A patch of protein surface that mixes oily side chains with charged and polar ones sets a binder two tasks at once. It has to shield the oily groups from water, and it has to leave any polar group it covers with a partner. The patch here is a mostly helical site on a hemerythrin domain-containing protein from Sporosarcina, and the binder is a 68-residue minibinder.

The target sequence: MKSTYDDELPAIDVLKNEHNFLSKLMGSWHTAVLGFRSNRYSPAEGREVWQSLRRQIMEFIGPFRNHTEKEEEFLYPLLVKNAETERDLFAIKKVKEEHARILAGIEFLLQYSYEDINNMTLVELKAIAKDAGKLFDLMTAHFNKEETLLFPKVLNTLRSPEQQQLFNDVYTSII

The starting binder: MKKSYLKFLQKLLEKFLKKYSSSSSHHGHHGKHLSPEFIKALKEFVSDLLDNADKHGFYSEFDIEDKE

The two are predicted to dock like this:
Amino acid sequence: MKSTYDDELPAIDVLKNEHNFLSKLMGSWHTAVLGFRSNRYSPAEGREVWQSLRRQIMEFIGPFRNHTEKEEEFLYPLLVKNAETERDLFAIKKVKEEHARILAGIEFLLQYSYEDINNMTLVELKAIAKDAGKLFDLMTAHFNKEETLLFPKVLNTLRSPEQQQLFNDVYTSII
Amino acid sequence: MKKSYLKFLQKLLEKFLKKYSSSSSHHGHHGKHLSPEFIKALKEFVSDLLDNADKHGFYSEFDIEDKE
Repeated sequence: MKSTYDDELPAIDVLKNEHNFLSKLMGSWHTAVLGFRSNRYSPAEGREVWQSLRRQIMEFIGPFRNHTEKEEEFLYPLLVKNAETERDLFAIKKVKEEHARILAGIEFLLQYSYEDINNMTLVELKAIAKDAGKLFDLMTAHFNKEETLLFPKVLNTLRSPEQQQLFNDVYTSII
Repeated sequence: MKKSYLKFLQKLLEKFLKKYSSSSSHHGHHGKHLSPEFIKALKEFVSDLLDNADKHGFYSEFDIEDKE
């Protein structure tokens, strides 16, 4: 089996390493959402699960912002400059818009304080878990779009000095 | 060279722990401690960065001069 890094540029490997990191952080997030969906929790258990989930979401937002800011500052402008088709430009626009939607969704989930959650019924906890599930799906689809539609374009459309500059920019600002 | 990567990653890990440990809310009783899940994911990420650096032969003059 081929190594996942045999044919990729170092900048892309770093960005994929960051996707893997963020995806692992979301793994515990997804498990909690599925538990609410399957009615696994008593009200007291649901509140405890949500407090843990809230903490994990807080731990996620900083790394996510760092990752997306690097893409918006360094990667996307180079892809736009070297875009070969309108389809490429549209894909870049879509994934960039998704950064703002995801961030807004995270901030929406974090509006509920520790005390708010402690006063919630199970019905209320399940409702916000549904919103968290939608956000998880959006983030998962977002990473997949970048890895399948955008990252391959770095090798195929950027010139060698641009590829090197991208690596320098991405590597020096790791998380 | 391997030693300089370890020093770089040690500094990076210390930076992350300091940054994310201090980002707690004023009312967060658990804001001083990163979750076990975060720490596990961070260790795996650091390992991935080491593999990436080895694969591509990346070197930094700053990292090499940590002390011989």

All structures and outcomes are computed, with a model judging each interface in place of any measurement. Each design is compared with the reference, the highest-ranking binder so far, which at first is the starting sequence. Target residues are always marked as such, and all others belong to the binder.

What does F16D+K19I+E37R+K55M do across the first two helices? The design ranks far worse, and the model cannot place it reliably. In the reference, F16 rests against target I175, while K55 lies against target Y5 and forms a salt bridge with target D13. K19 and E37 have little or no contact. Aspartate puts a charge where an oily ring was, and methionine cannot form a salt bridge. Either could be costly, but their effects cannot be separated here.

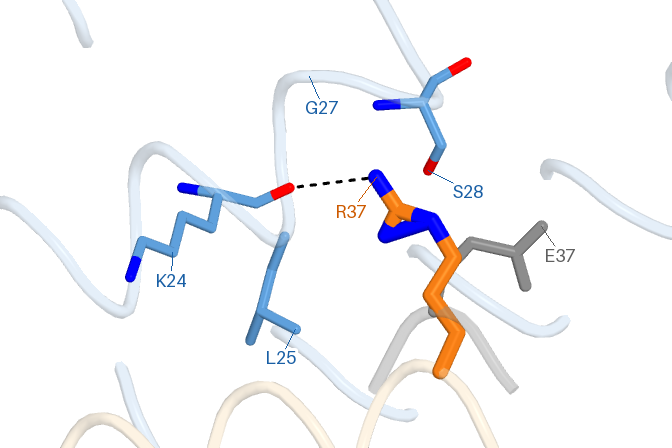
E37R near target K24, L25 and S28, with the old side chain in gray, the new one in orange and the target's residues in blue. In every panel, a dashed line is a polar contact in that particular model; some don't hold up in repeat predictions, and the text doesn't count them.

How does the binder fare with F8L+H56Q, in the first and second helices? It ranks far worse, with no dependable bound structure. F8 normally meets the ring of target Y171, and H56 sits against target P10 while hydrogen bonding to target D13. Leucine is still oily and glutamine can still form hydrogen bonds, but both give up a flat ring, so shape may matter as well as chemical class.

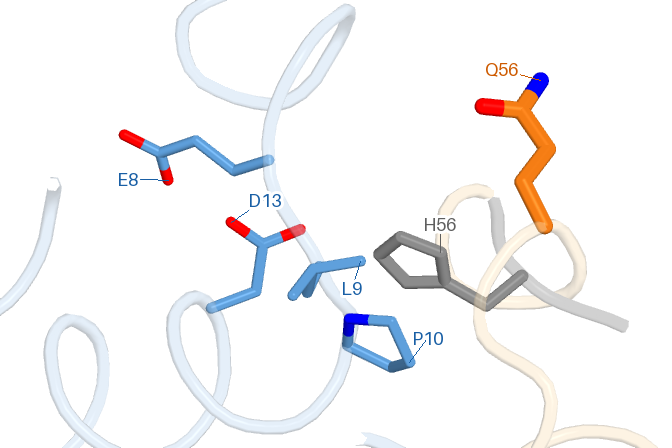
H56Q, laid onto the reference pose, beside target E8, L9, P10 and D13.

And if those positions change as part of F8Y+L49E+A53E+H56R? The ranking is far worse, and the placement is again uncertain. Tyrosine keeps the ring at position 8, and arginine could in principle pair with target D13. However, L49E puts a carboxylate where leucine touches target I174, and A53E adds another one helical turn away, at a position with no lasting contact. Burying acids against an oily surface is a plausible cost.

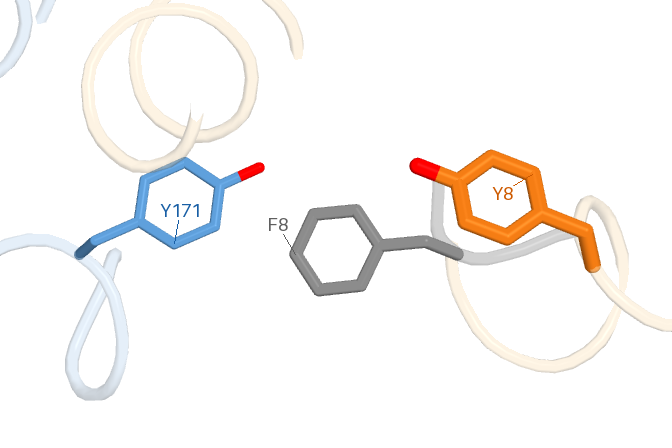
F8Y, laid onto the reference pose, beside target Y171.

What follows from S35A+F38L, in the loop and at the start of the second helix? This pair ranks far worse and leaves the model unsure where the binder sits. S35 hydrogen bonds to target E59 through both backbone and side chain, and alanine lacks the hydroxyl. F38 fits among target F21, L25, E59 and P63, a space that leucine would probably fill less completely.

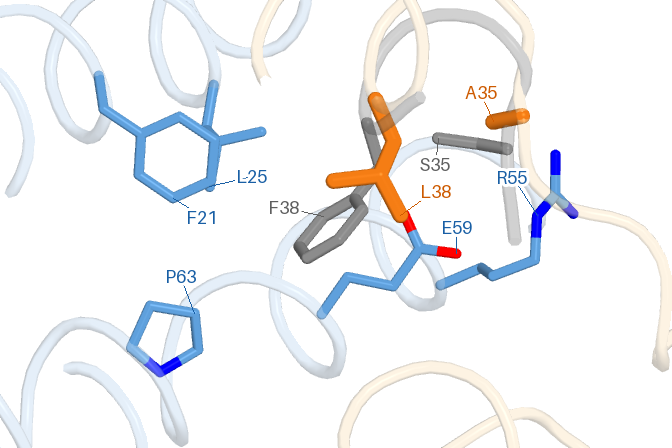
S35A and F38L with target F21, L25, R55, E59 and P63.

What about the aromatic substitutions H33W+K55Y? They rank far worse, and no trustworthy complex emerges. H33 in the loop hydrogen bonds to target R55 through its backbone, which tryptophan could also do unless its bulk disturbs the loop. Tyrosine at 55 has no positive charge to offer target D13, so the salt bridge is given up.

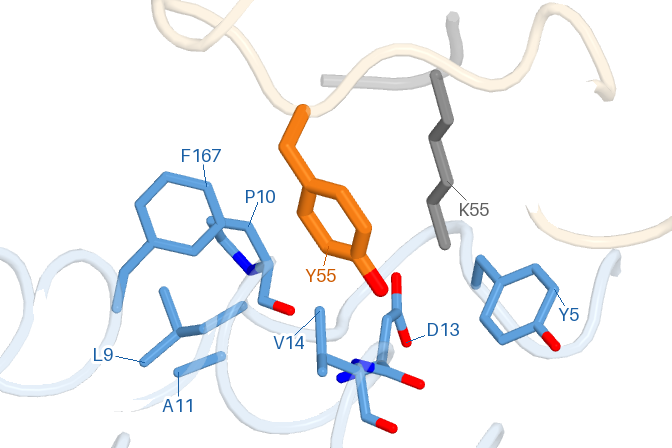
K55Y, laid onto the reference pose, near target Y5, P10, D13 and V14.

Where does F38H+N52H, with two histidines on the second helix, land? It ranks far worse, without a credible docking position. Histidine keeps a ring at 38, but a smaller and more polar one, which may suit target F21 and L25 poorly. N52 touches target D13 and hydrogen bonds to target N17, and a histidine there may not reproduce the geometry of its amide.

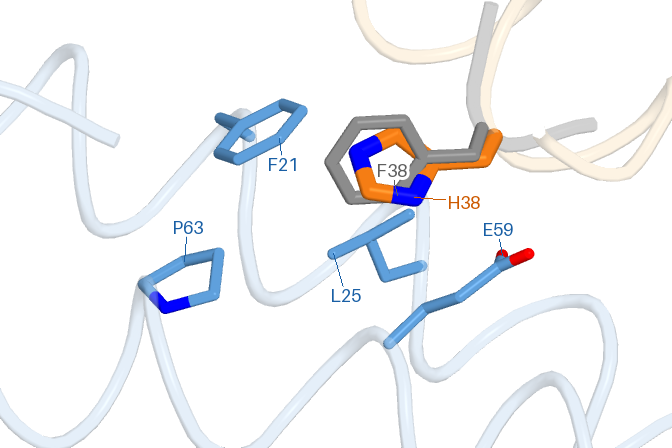
F38H among target F21, L25, E59 and P63.

What happens when the tyrosine at 55 has a different partner, in H30V+K55Y? The design ranks far worse, and the binder adopts a different pose. H30 in the loop had leaned on target R55, and K55 had paired with target D13, but neither replacement keeps a lasting hold on the target. Each design so far that removes K55 does badly, which suggests that its charge matters, although it never changes alone.

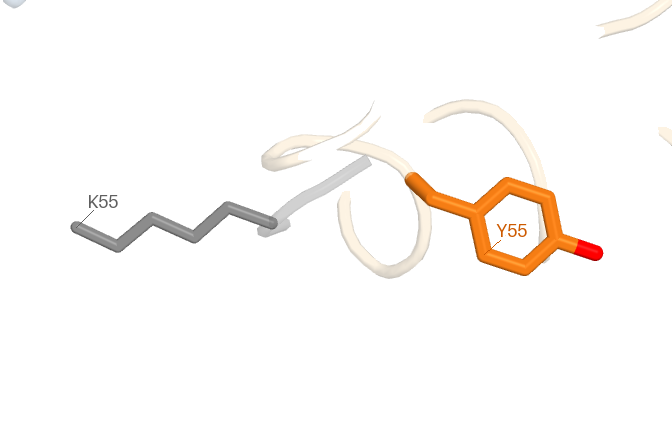
K55Y, with the old binder laid onto the new pose and no target residue near enough to draw.

How does an all-aliphatic set, F16V+L34V+A41L+F58I, compare? It ranks about the same, so the reference stays. V16 loses touch with target I175, but K19 now meets that residue. I58, in the third helix, keeps target F167 and lets go of target Y171. Meanwhile V34 settles against target E59, and L41 adds target K24 to the contacts with target F21 and L25. Gains and losses may cancel, and the rings at 16 and 58 appear dispensable in this combination.

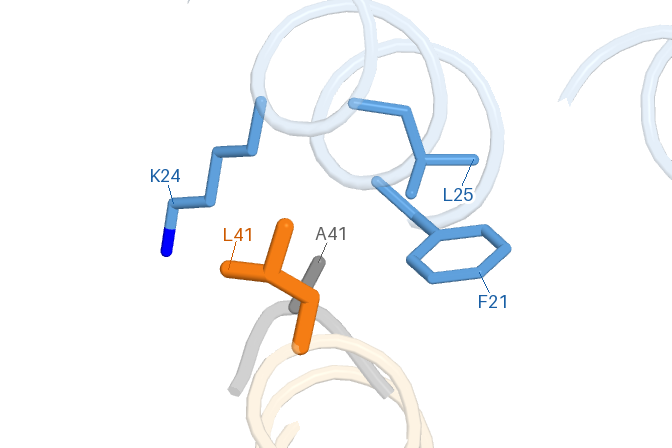
A41L beside target F21, K24 and L25.

What comes of H33Y+E37R+F45L+F58G? It ranks worse, and the binder moves on the site. F45 had spanned target N17, E18, F21, I174 and I175, whereas leucine reaches only target N17 and F21. G58 has no side chain for target F167 and Y171, Y33 loses the backbone bond to target R55, and R37 only grazes the surface. L49 also parts from target I174. K19 gains a hydrogen bond to that residue's backbone, apparently too little to offset the lost packing.

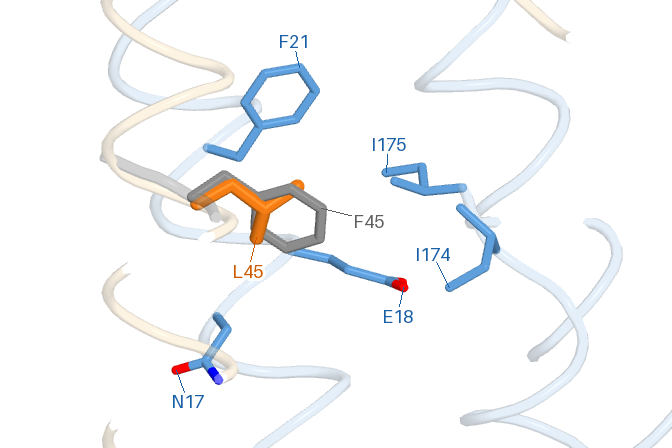
F45L with target N17, E18, F21, I174 and I175.

How is the ranking affected by S35F+E37D+L42M+E44G, in the loop and second helix? The result is worse than the reference. F35 keeps the backbone bond to target E59 and spreads over target R55 and Q56, but gives up the side-chain hydrogen bond. G44 forfeits the salt bridge to target K24. M42 meets target F21 as leucine did, and D37 remains peripheral. The lost polar pairings are the likeliest explanation, and the new ring does not seem to make up for them.

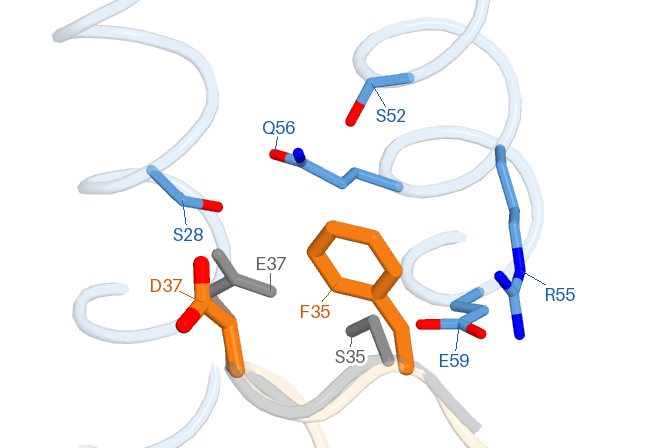
S35F and E37D near target S28, R55, Q56 and E59.

What does F45L+D48Y do in the middle of the second helix? It ranks far worse, and the model finds no convincing way to dock it. Leucine again replaces the broad ring at 45, while a bulky tyrosine replaces the aspartate next to target N17. Both designs containing F45L fall behind, which points toward a need for phenylalanine, though the steeper fall here may involve D48Y.

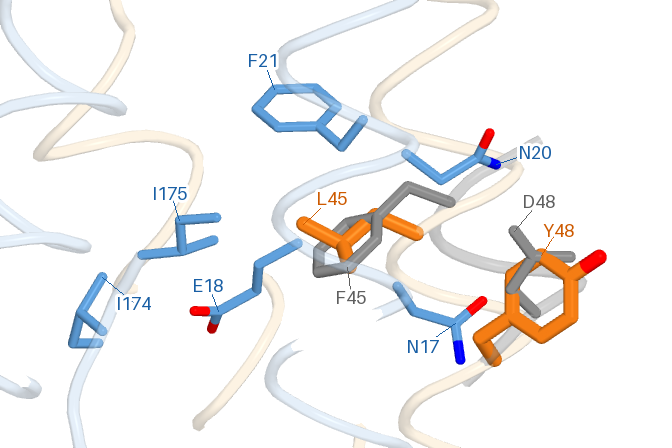
F45L and D48Y beside target N17, E18, N20, F21, I174 and I175.

What is the effect of S24L+L34F+A41H+L42A, spread over two helices and the loop between them? This design ranks better and becomes the reference. S24 had no lasting contact, but leucine reaches target M58 and E59. F34 lies against target E59, which L34 only brushed. H41 touches target F21, K24 and L25, while A42 largely withdraws from target F21.

Nearby, F16 gains target F21, and Y20 gains target G62 and a hydrogen bond to target N66. E44 loses its packing against target K24, and D48 leaves target N17. Closer engagement of the first helix is a reasonable explanation, especially since similar new contacts at 34 and 41 came earlier without a net gain. Still, no substitution is isolated.

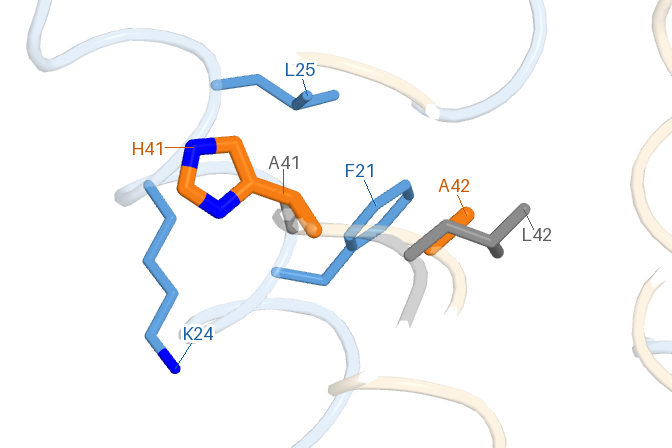
A41H and L42A beside target F21, K24 and L25.

On this new reference, what does Y20W+A53L bring? It ranks better, and both substitutions are carried forward. Tryptophan gives up the hydrogen bond to target N66, but keeps target G62 and P63 and extends to target F21. At 53, alanine only skimmed target Y171, whereas leucine nestles against both target F167 and Y171. S23 now meets target I61, F45 gains a backbone bond to target N17, and F16 moves from target F21 to target I174, which F45 releases. Both larger side chains cover aromatic target surface, which probably outweighs the lost hydrogen bond.

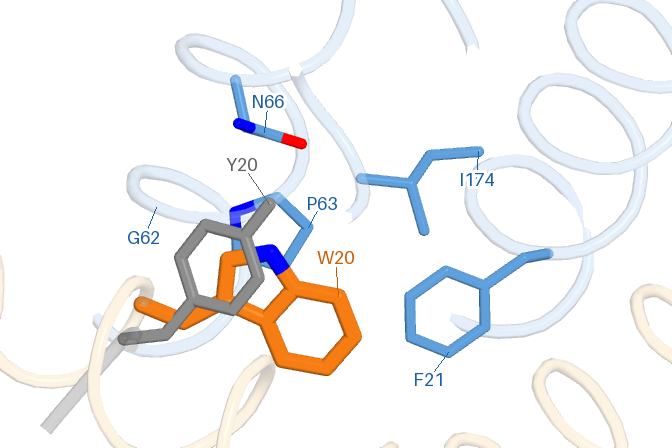
Y20W with target F21, G62, P63, N66 and I174.

Where does F16Y+A42K+N52Q+F58V leave the binder? It ranks far worse, with a displaced pose. Y16 keeps target I174. K42 stays against target F21 and hydrogen bonds to the backbone of target I175, and Q52 turns faint contacts into firmer ones, including a hydrogen bond to target N17. M1 and Y5 also reach target F167. But V58 loses target P10 and F167, and W20 is pulled away from target F21, G62 and P63. New contacts seem to count for little when this packing is lost.

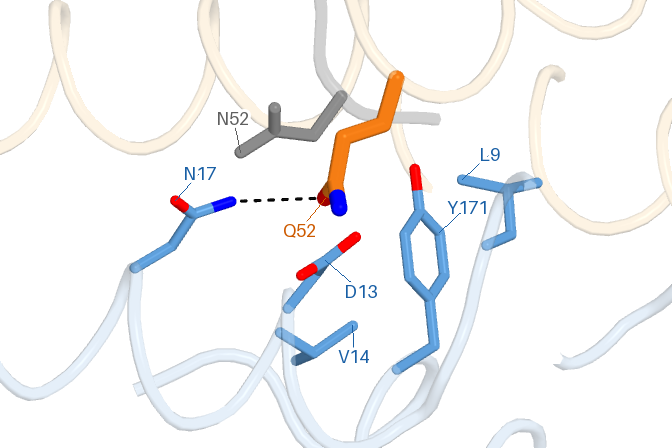
N52Q near target L9, D13, V14, N17 and Y171.

How does H27R+L49I, with one substitution in each of the first two helices, turn out? The design ranks worse, so the reference is unchanged. R27 keeps target M58 and exchanges target L110 for a salt bridge with target E107. I49 keeps target V14 and I174 and adds target N17. Elsewhere, W20 trades target F21 for target N66, F16 trades target I174 for target F21, S23 leaves target I61, and N52 gains target D13. The first helix may be seated less well, but these mixed changes do not clearly explain the drop.

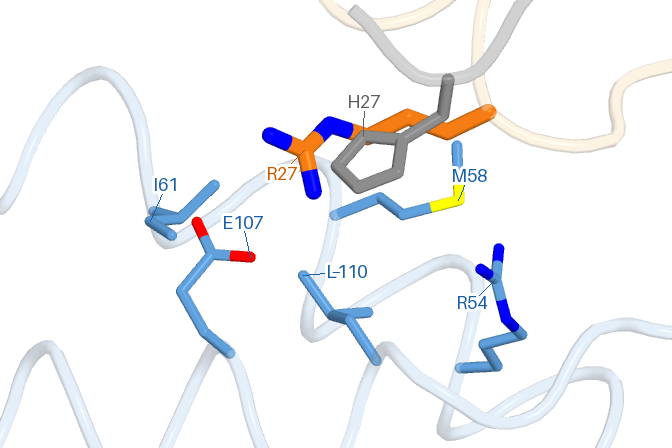
H27R near target R54, M58, I61, E107 and L110.

The best design overall carries S24L+L34F+A41H+L42A together with Y20W+A53L. It ranks far better than the start, and its interface is predicted with confidence.

The final binder: MKKSYLKFLQKLLEKFLKKWSSSLSHHGHHGKHFSPEFIKHAKEFVSDLLDNLDKHGFYSEFDIEDKE

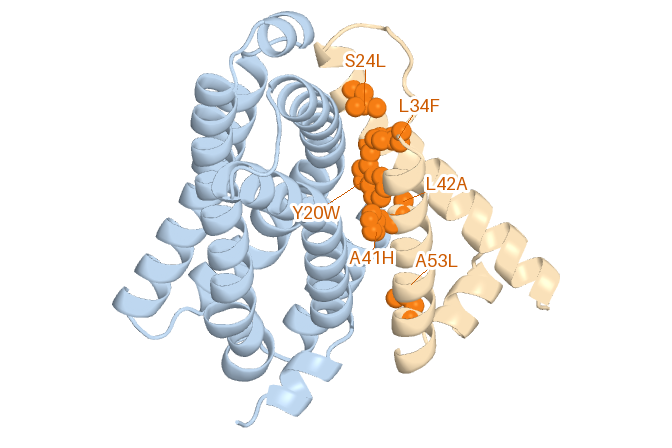
The final complex, with the target in pale blue, the binder in pale orange and the side chains that differ from the start as orange spheres.

For this target, the predictions favor large nonpolar side chains around target F21: tryptophan at 20 and phenylalanine at 38 and 45. They favor leucine at 24 and phenylalanine at 34 beside target E59, and histidine at 27 against target M58 and L110, with histidine at 41 and a small residue at 42. Toward the target's C-terminus, they favor leucine at 49 for target I174, leucine at 53 for target F167 and Y171, and a sizeable oily residue at 58.

The preferred polar anchors are S35 with target E59, E44 with target K24, K55 and H56 with target D13, and the backbone of H33 with target R55. Because substitutions always come in groups, each of these preferences is an inference. The predictions argue against putting acids on the oily contacts, shrinking the rings at 38 and 45, removing the polar anchors, or accepting a new hydrogen bond or salt bridge at the expense of the contact between W20 and target F21.